# Designing a minibinder against a PIN-family toxin

The binder covers a mostly helical surface of a Myxococcota PIN-family toxin, where aromatic and aliphatic side chains lie among several arginines.

Target: MLVVLDTSVLVAAWRSRLGASFELIRLLRAGRFEIAVSVPLVVEYESALLRNMSPGQRPSHVTAFVDYLCRVAHKQDVFFLWRPVLNDPNDDMVVELAMASRASAIITHNLRDFVPAAGLGVRVLAPAQFLLHLQGR

Starting binder, 68 residues: SEAEKRFKEVAEFKIDLLAILAPDTDPESVEALAEEFVEDMEEEFLGLGISEESLEEFKERLEEVLNQ

All structures here are computer models, and every effect on binding is predicted from them rather than measured. Each variant is built on the best design so far and compared with it. Substituted residues belong to the binder, and the residues they contact belong to the target.

## The first helix and its neighbours

Problem: Binder F13 packs against target W14, R17 and F22; D16 forms salt bridges with R17 and R26; A19 grazes R29. Do F13->Y, D16->N and A19->F improve or worsen binding?

Solution: They worsen predicted binding greatly, and no reliable pose emerges. Removing the charge that pairs with two arginines may contribute.

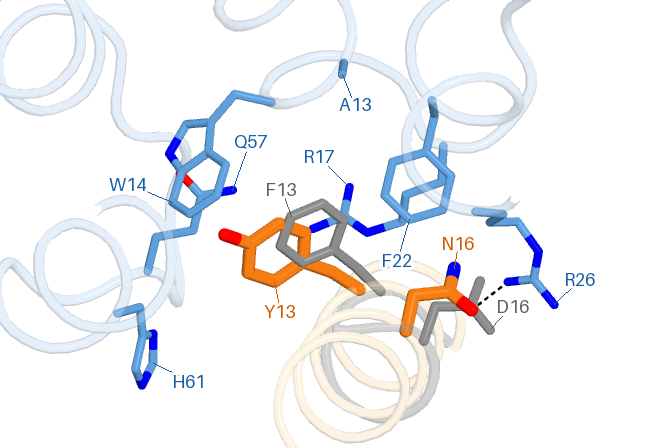
F13->Y and D16->N near target W14, R17, F22 and R26, with old side chains gray, new ones orange and target residues blue. Only one of the repeated predictions is pictured each time, with dashes for its possible hydrogen bonds; the text counts only contacts that most of the models share.

Problem: F13->W, K14->Y and T25->L replace the ring against target W14 and the hydrogen bonds to the G56 backbone and R71. Which binds more strongly, this variant or the best design so far?

Solution: The starting design is predicted to be stronger. The variant's placement is uncertain, so no single substitution can be blamed.

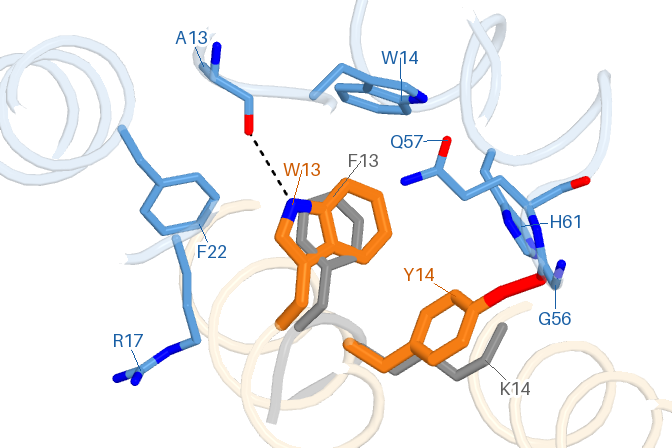
F13->W and K14->Y near target W14, F22, G56 and H61.

## The loop and the second helix

Problem: Binder T25 hydrogen-bonds to target R71, E36 engages R58 and S60, and F37 rests on H61. After T25->D, E36->W and F37->S, is binding up, down or flat?

Solution: Down, by prediction, with no dependable pose. Losing both a salt bridge and an aromatic contact could loosen the second helix.

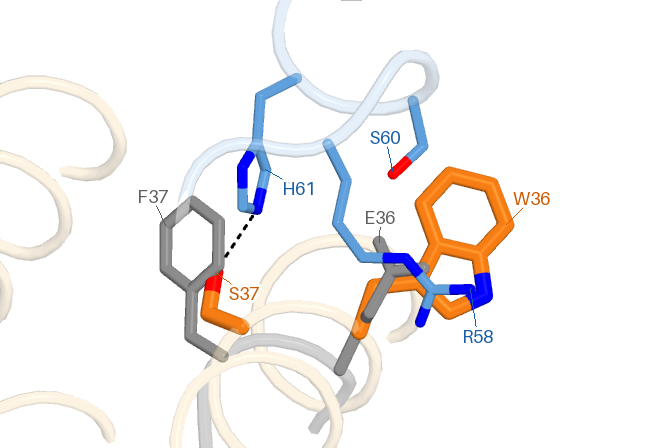
E36->W and F37->S beside target R58, S60 and H61.

Problem: Binder P23 lies against target R29, and E43 pairs with R58. What is the effect of P23->E with E43->I?

Solution: Unfavourable: computed binding suffers, and the pose is unresolved. The loop may miss proline's rigidity, or the second helix its charge.

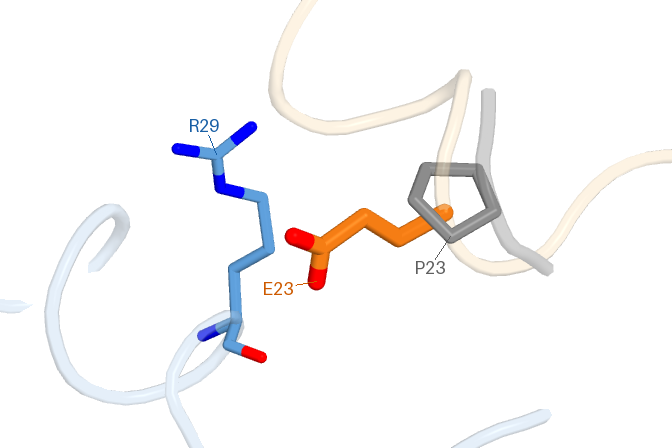
P23->E beside target R29.

Problem: Binder I20 nestles against target F22, I25 and Y68, while D16 and E36 pair with arginines. Can D16->F, I20->W and E36->N be made without losing binding?

Solution: No, binding is expected to drop sharply. There is no trustworthy pose, but two acids are gone and tryptophan may be too bulky at 20.

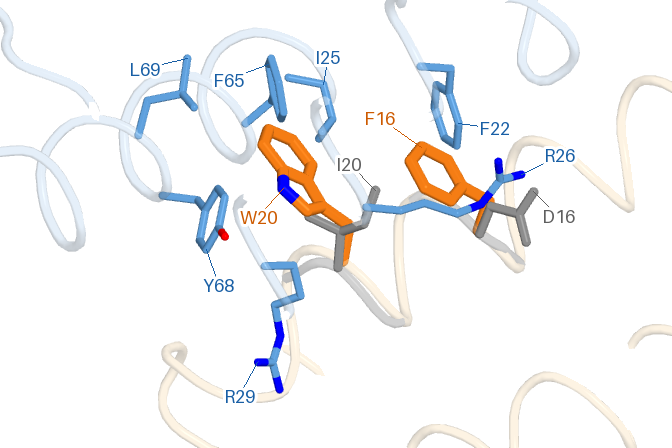
I20->W and D16->F, laid onto the earlier pose, near target F22, I25, R26 and Y68.

Problem: F13->Q and I20->W alter two contacts with target F22, and D40->H replaces an acid bonded to R58 and H61. Would this variant be preferred?

Solution: No, the starting design is predicted to bind far better. The variant finds no convincing placement. Tryptophan at 20 is again suspect, though aromatic packing and a charge also go.

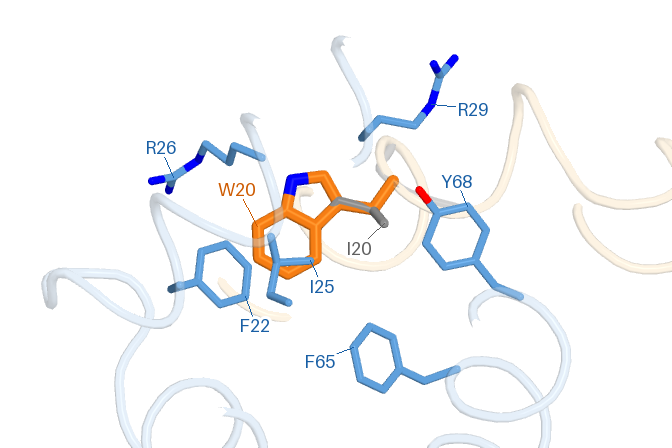
I20->W, laid onto the earlier pose, among target F22, I25, F65 and Y68.

Problem: Binder E36, F37 and D40 together meet target R58, S60 and H61. Do E36->W, F37->N and D40->Y help or hurt?

Solution: They hurt predicted binding badly, leaving the pose uncertain. Target R58 loses two acidic partners, which aromatic rings probably cannot replace.

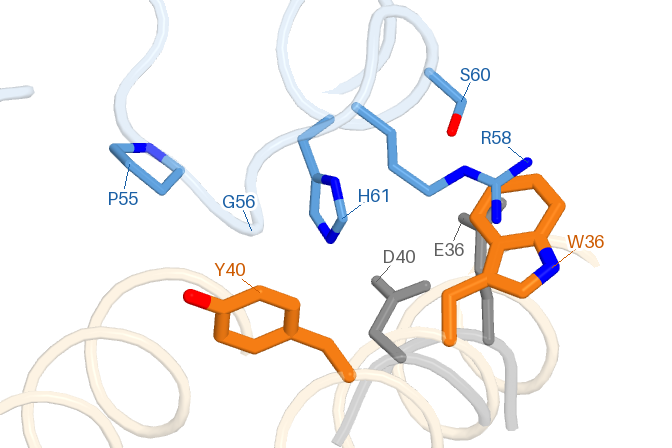
E36->W and D40->Y near target R58, S60 and H61.

Problem: Binder K14 hydrogen-bonds to the target G56 backbone, D24 touches Y68 and R71, and T25 bonds to R71. How does K14->Y, D24->V and T25->L rank against the best design so far?

Solution: The variant is modelled as far stronger, and all three substitutions carry forward. Y14 keeps the backbone bond and packs on target G56 and H61, though binder D40 loses its bond to H61. V24 covers target Y68, R71 and V72, and L25 covers A64, D67, Y68 and R71.

Burying this largely nonpolar patch plausibly outweighs the lost hydrogen bonds. Y14 and L25 fared poorly alongside W13 and D24, so their context seems to matter.

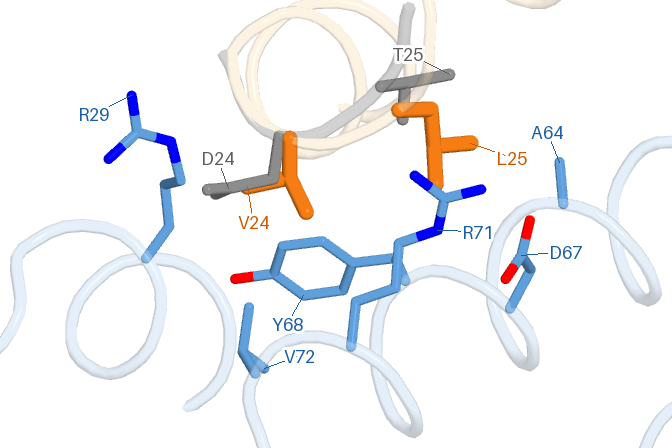
D24->V and T25->L against target A64, D67, Y68, R71 and V72.

## The rim and centre of the interface

Problem: Binder V10 only brushes target P55 and G56, A19 brushes R29, and D26 brushes R71. Is binding up, down or flat after V10->A, A19->S and D26->E?

Solution: Far down in the prediction, with no reliable pose. Such faint original contacts do not explain the loss.

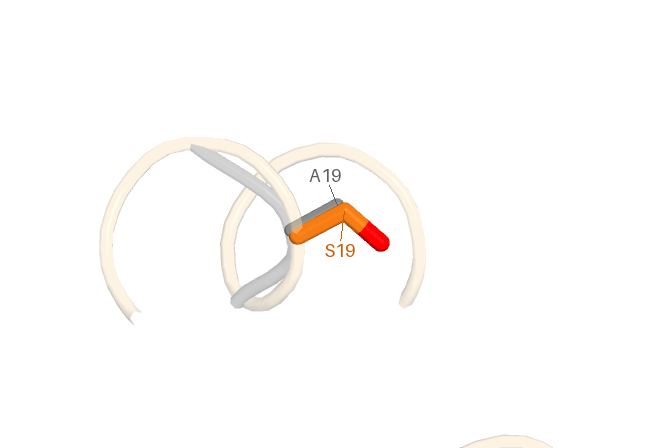
A19->S, with no target residue close enough to draw.

Problem: Binder Y14 lies on target G56 and H61, A19 is near R29, and L25 spans A64 to R71. What do Y14->L, A19->S and L25->S do to binding?

Solution: The computed effect is strongly unfavourable. L14 retains only target H61, and S25 scarcely reaches R71, while binder V24 loses R71 and V72. New polar contacts, including a backbone hydrogen bond between S19 and target R29, apparently cannot repay the lost packing.

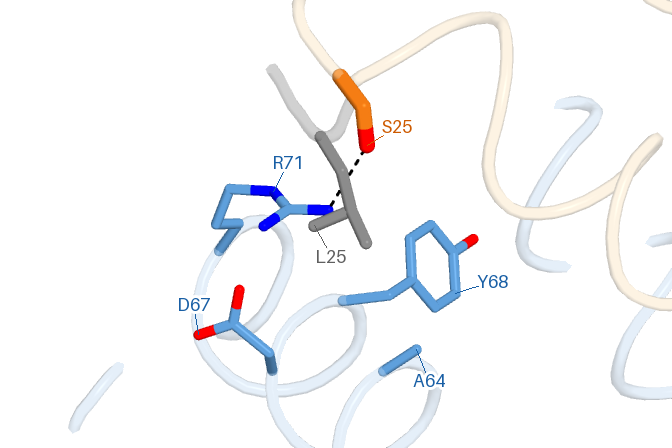
L25->S beside target A64, D67, Y68 and R71.

Problem: Binder D16 pairs with target R17 and R26, and D40 with R58. Are D16->G and D40->Q safe to make?

Solution: No, binding is expected to fall steeply, and the pose becomes uncertain. Neither replacement can form a salt bridge, and glycine may also destabilise the helix.

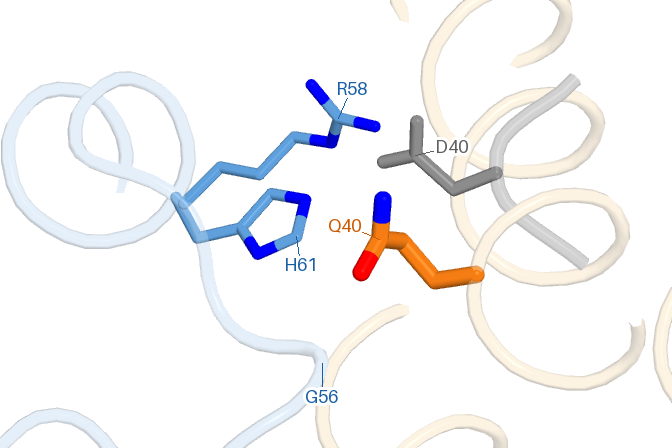
D40->Q near target G56, R58 and H61.

Problem: Binder F13 now touches target W14, F22 and Q57, while A19 and D26 skim R29 and R71. Would F13->W, A19->E and D26->P be preferred?

Solution: Yes, the variant is predicted to bind better and becomes the best design so far. W13 adds target R17 to its contacts, E19 makes a backbone hydrogen bond with R29, and P26 packs on R71. The larger ring may cover more surface and proline may steady the loop, but the credit cannot be divided, and W13 also appeared in a weaker variant.

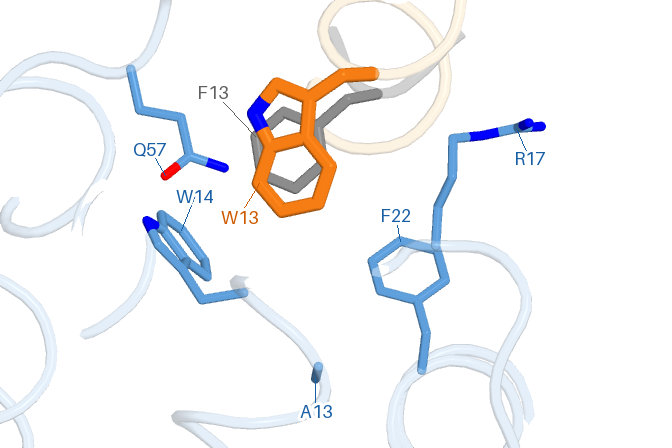
F13->W among target W14, R17, F22 and Q57.

Problem: Binder L21 packs against target A64, F65 and Y68, and L25 against A64, D67 and Y68. Do L21->V and L25->V improve or worsen binding?

Solution: They worsen modelled binding severely, and no dependable pose remains. Valine is still hydrophobic, but may be too short at one or both positions.

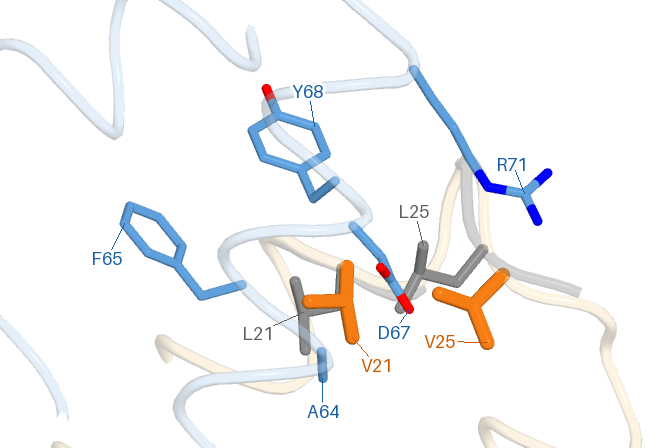
L21->V and L25->V near target A64, F65, D67 and Y68.

Problem: Binder V10 has no steady contact, and L21 sits on target A64, F65 and Y68. Which ranks higher, the V10->Q and L21->I variant or the best design so far?

Solution: The variant is predicted to be stronger, and both substitutions are kept. Q10 just reaches target P55 and G56, while I21 keeps A64 and Y68 but gives up F65. Binder R6 also loses a hydrogen bond to the P55 backbone, so the contacts do not account for the gain.

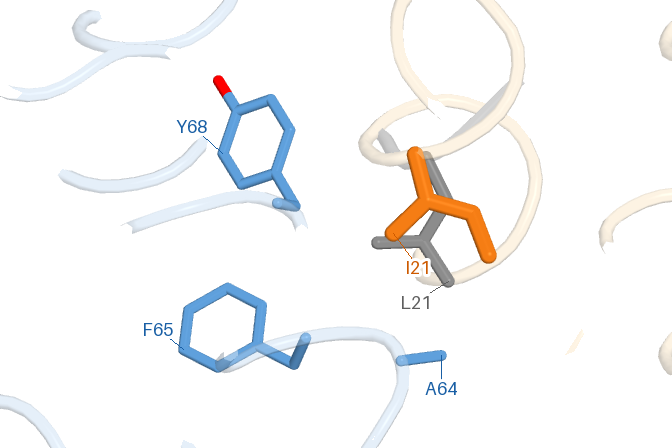
L21->I beside target A64, F65 and Y68.

## Outlying positions and the helix faces

Problem: Binder K5, V30 and G47 make no lasting target contact. Does binding go up, down or stay flat with K5->E, V30->L and G47->E?

Solution: Predicted binding goes far down. The new residues also stay clear of the target, but binder P26 loses target R71. A disturbance of the binder's own fold is one possibility.

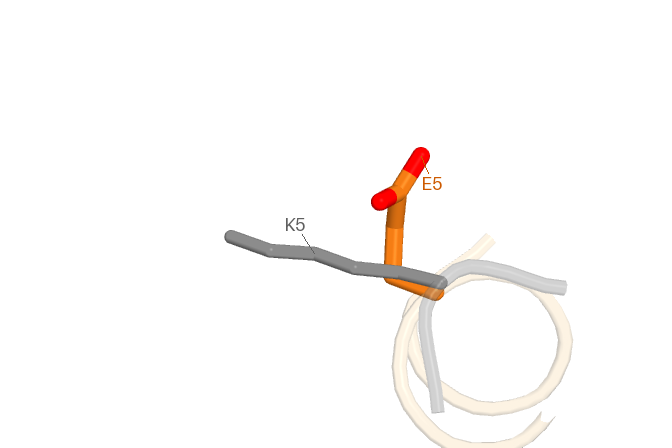
K5->E, with no target residue nearby to draw.

Problem: Binder K5, E28 and S51 likewise lack steady contacts. What is the effect of K5->E, E28->K and S51->P?

Solution: Neutral: computed binding is about unchanged, and the substitutions are not kept. None gains a contact. Since E5 is tolerated here, L30 or E47 more likely caused the previous loss.

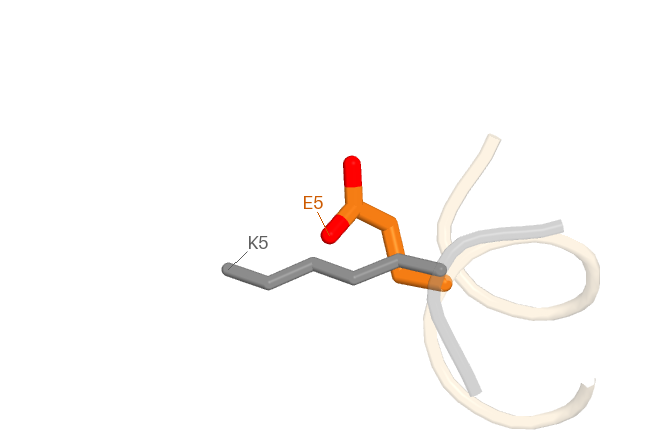
K5->E in this variant, with no target residue within drawing range.

Problem: Neither binder A22 nor A32 consistently touches the target. Can A22->V and A32->K be made without losing binding?

Solution: No, binding is expected to drop. Neither new residue engages the target, yet binder I21 loses target A64 and binder L33 gains S60. Larger side chains may shift the helices.

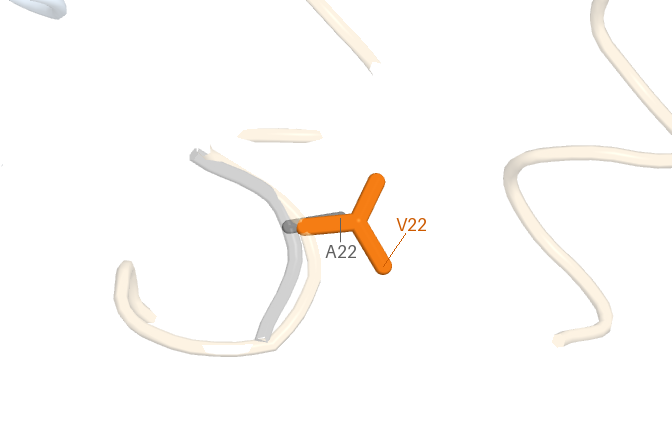
A22->V, with no target residue close enough to show.

Problem: Binder E9 grazes target R17, I20 packs against F22, I25, R29 and Y68, and F37 against H61. Would E9->D, I20->L and F37->M be preferred?

Solution: No, neither design is predicted to bind better, so the variant is set aside. L20 trades target F22 for F65, D9 loses contact, and M37 only skims H61. Small gains and losses elsewhere may roughly cancel.

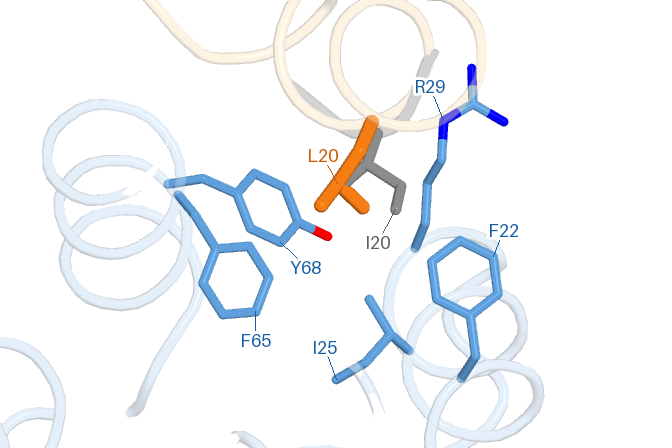
I20->L among target F22, I25, R29, F65 and Y68.

## What the target asks of a binder

The best design overall carries V10->Q, F13->W, K14->Y, A19->E, L21->I, D24->V, T25->L and D26->P. It has a confidently modelled interface and far better predicted binding than the start.

Final binder: SEAEKRFKEQAEWYIDLLEIIAPVLPPESVEALAEEFVEDMEEEFLGLGISEESLEEFKERLEEVLNQ

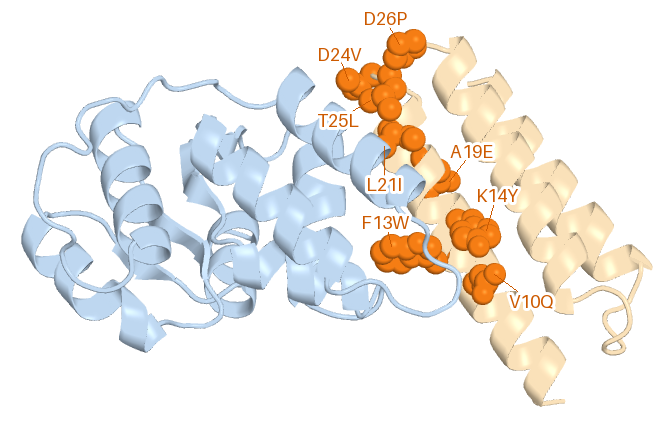
The whole final complex, with the target pale blue, the binder pale orange and side chains that differ from the start as orange spheres.

The predictions favour a hydrophobic centre flanked by acids, though no substitution was tested alone. Binder aromatics suit position 13, against target W14, R17 and F22, and position 14, against G56 and H61. Leucine or isoleucine suits 17, 20 and 21, across the surface running from target W14 to Y68. In the loop, V24, L25 and P26 cover the patch around target Y68 and R71.

Binder E12 and D16 pair with target R17, D16 also with R26, and D40 with R58, while E36 bonds to S60 and F37 rests on H61. Every variant removing the acid at 16, 36 or 40 is predicted to be weaker.

The predictions also argue against tryptophan at 20, shortening 21 and 25 together, and small polar residues at 25 or 37. Even away from the target, enlarging binder positions such as 22, 30, 32 or 47 calls for caution.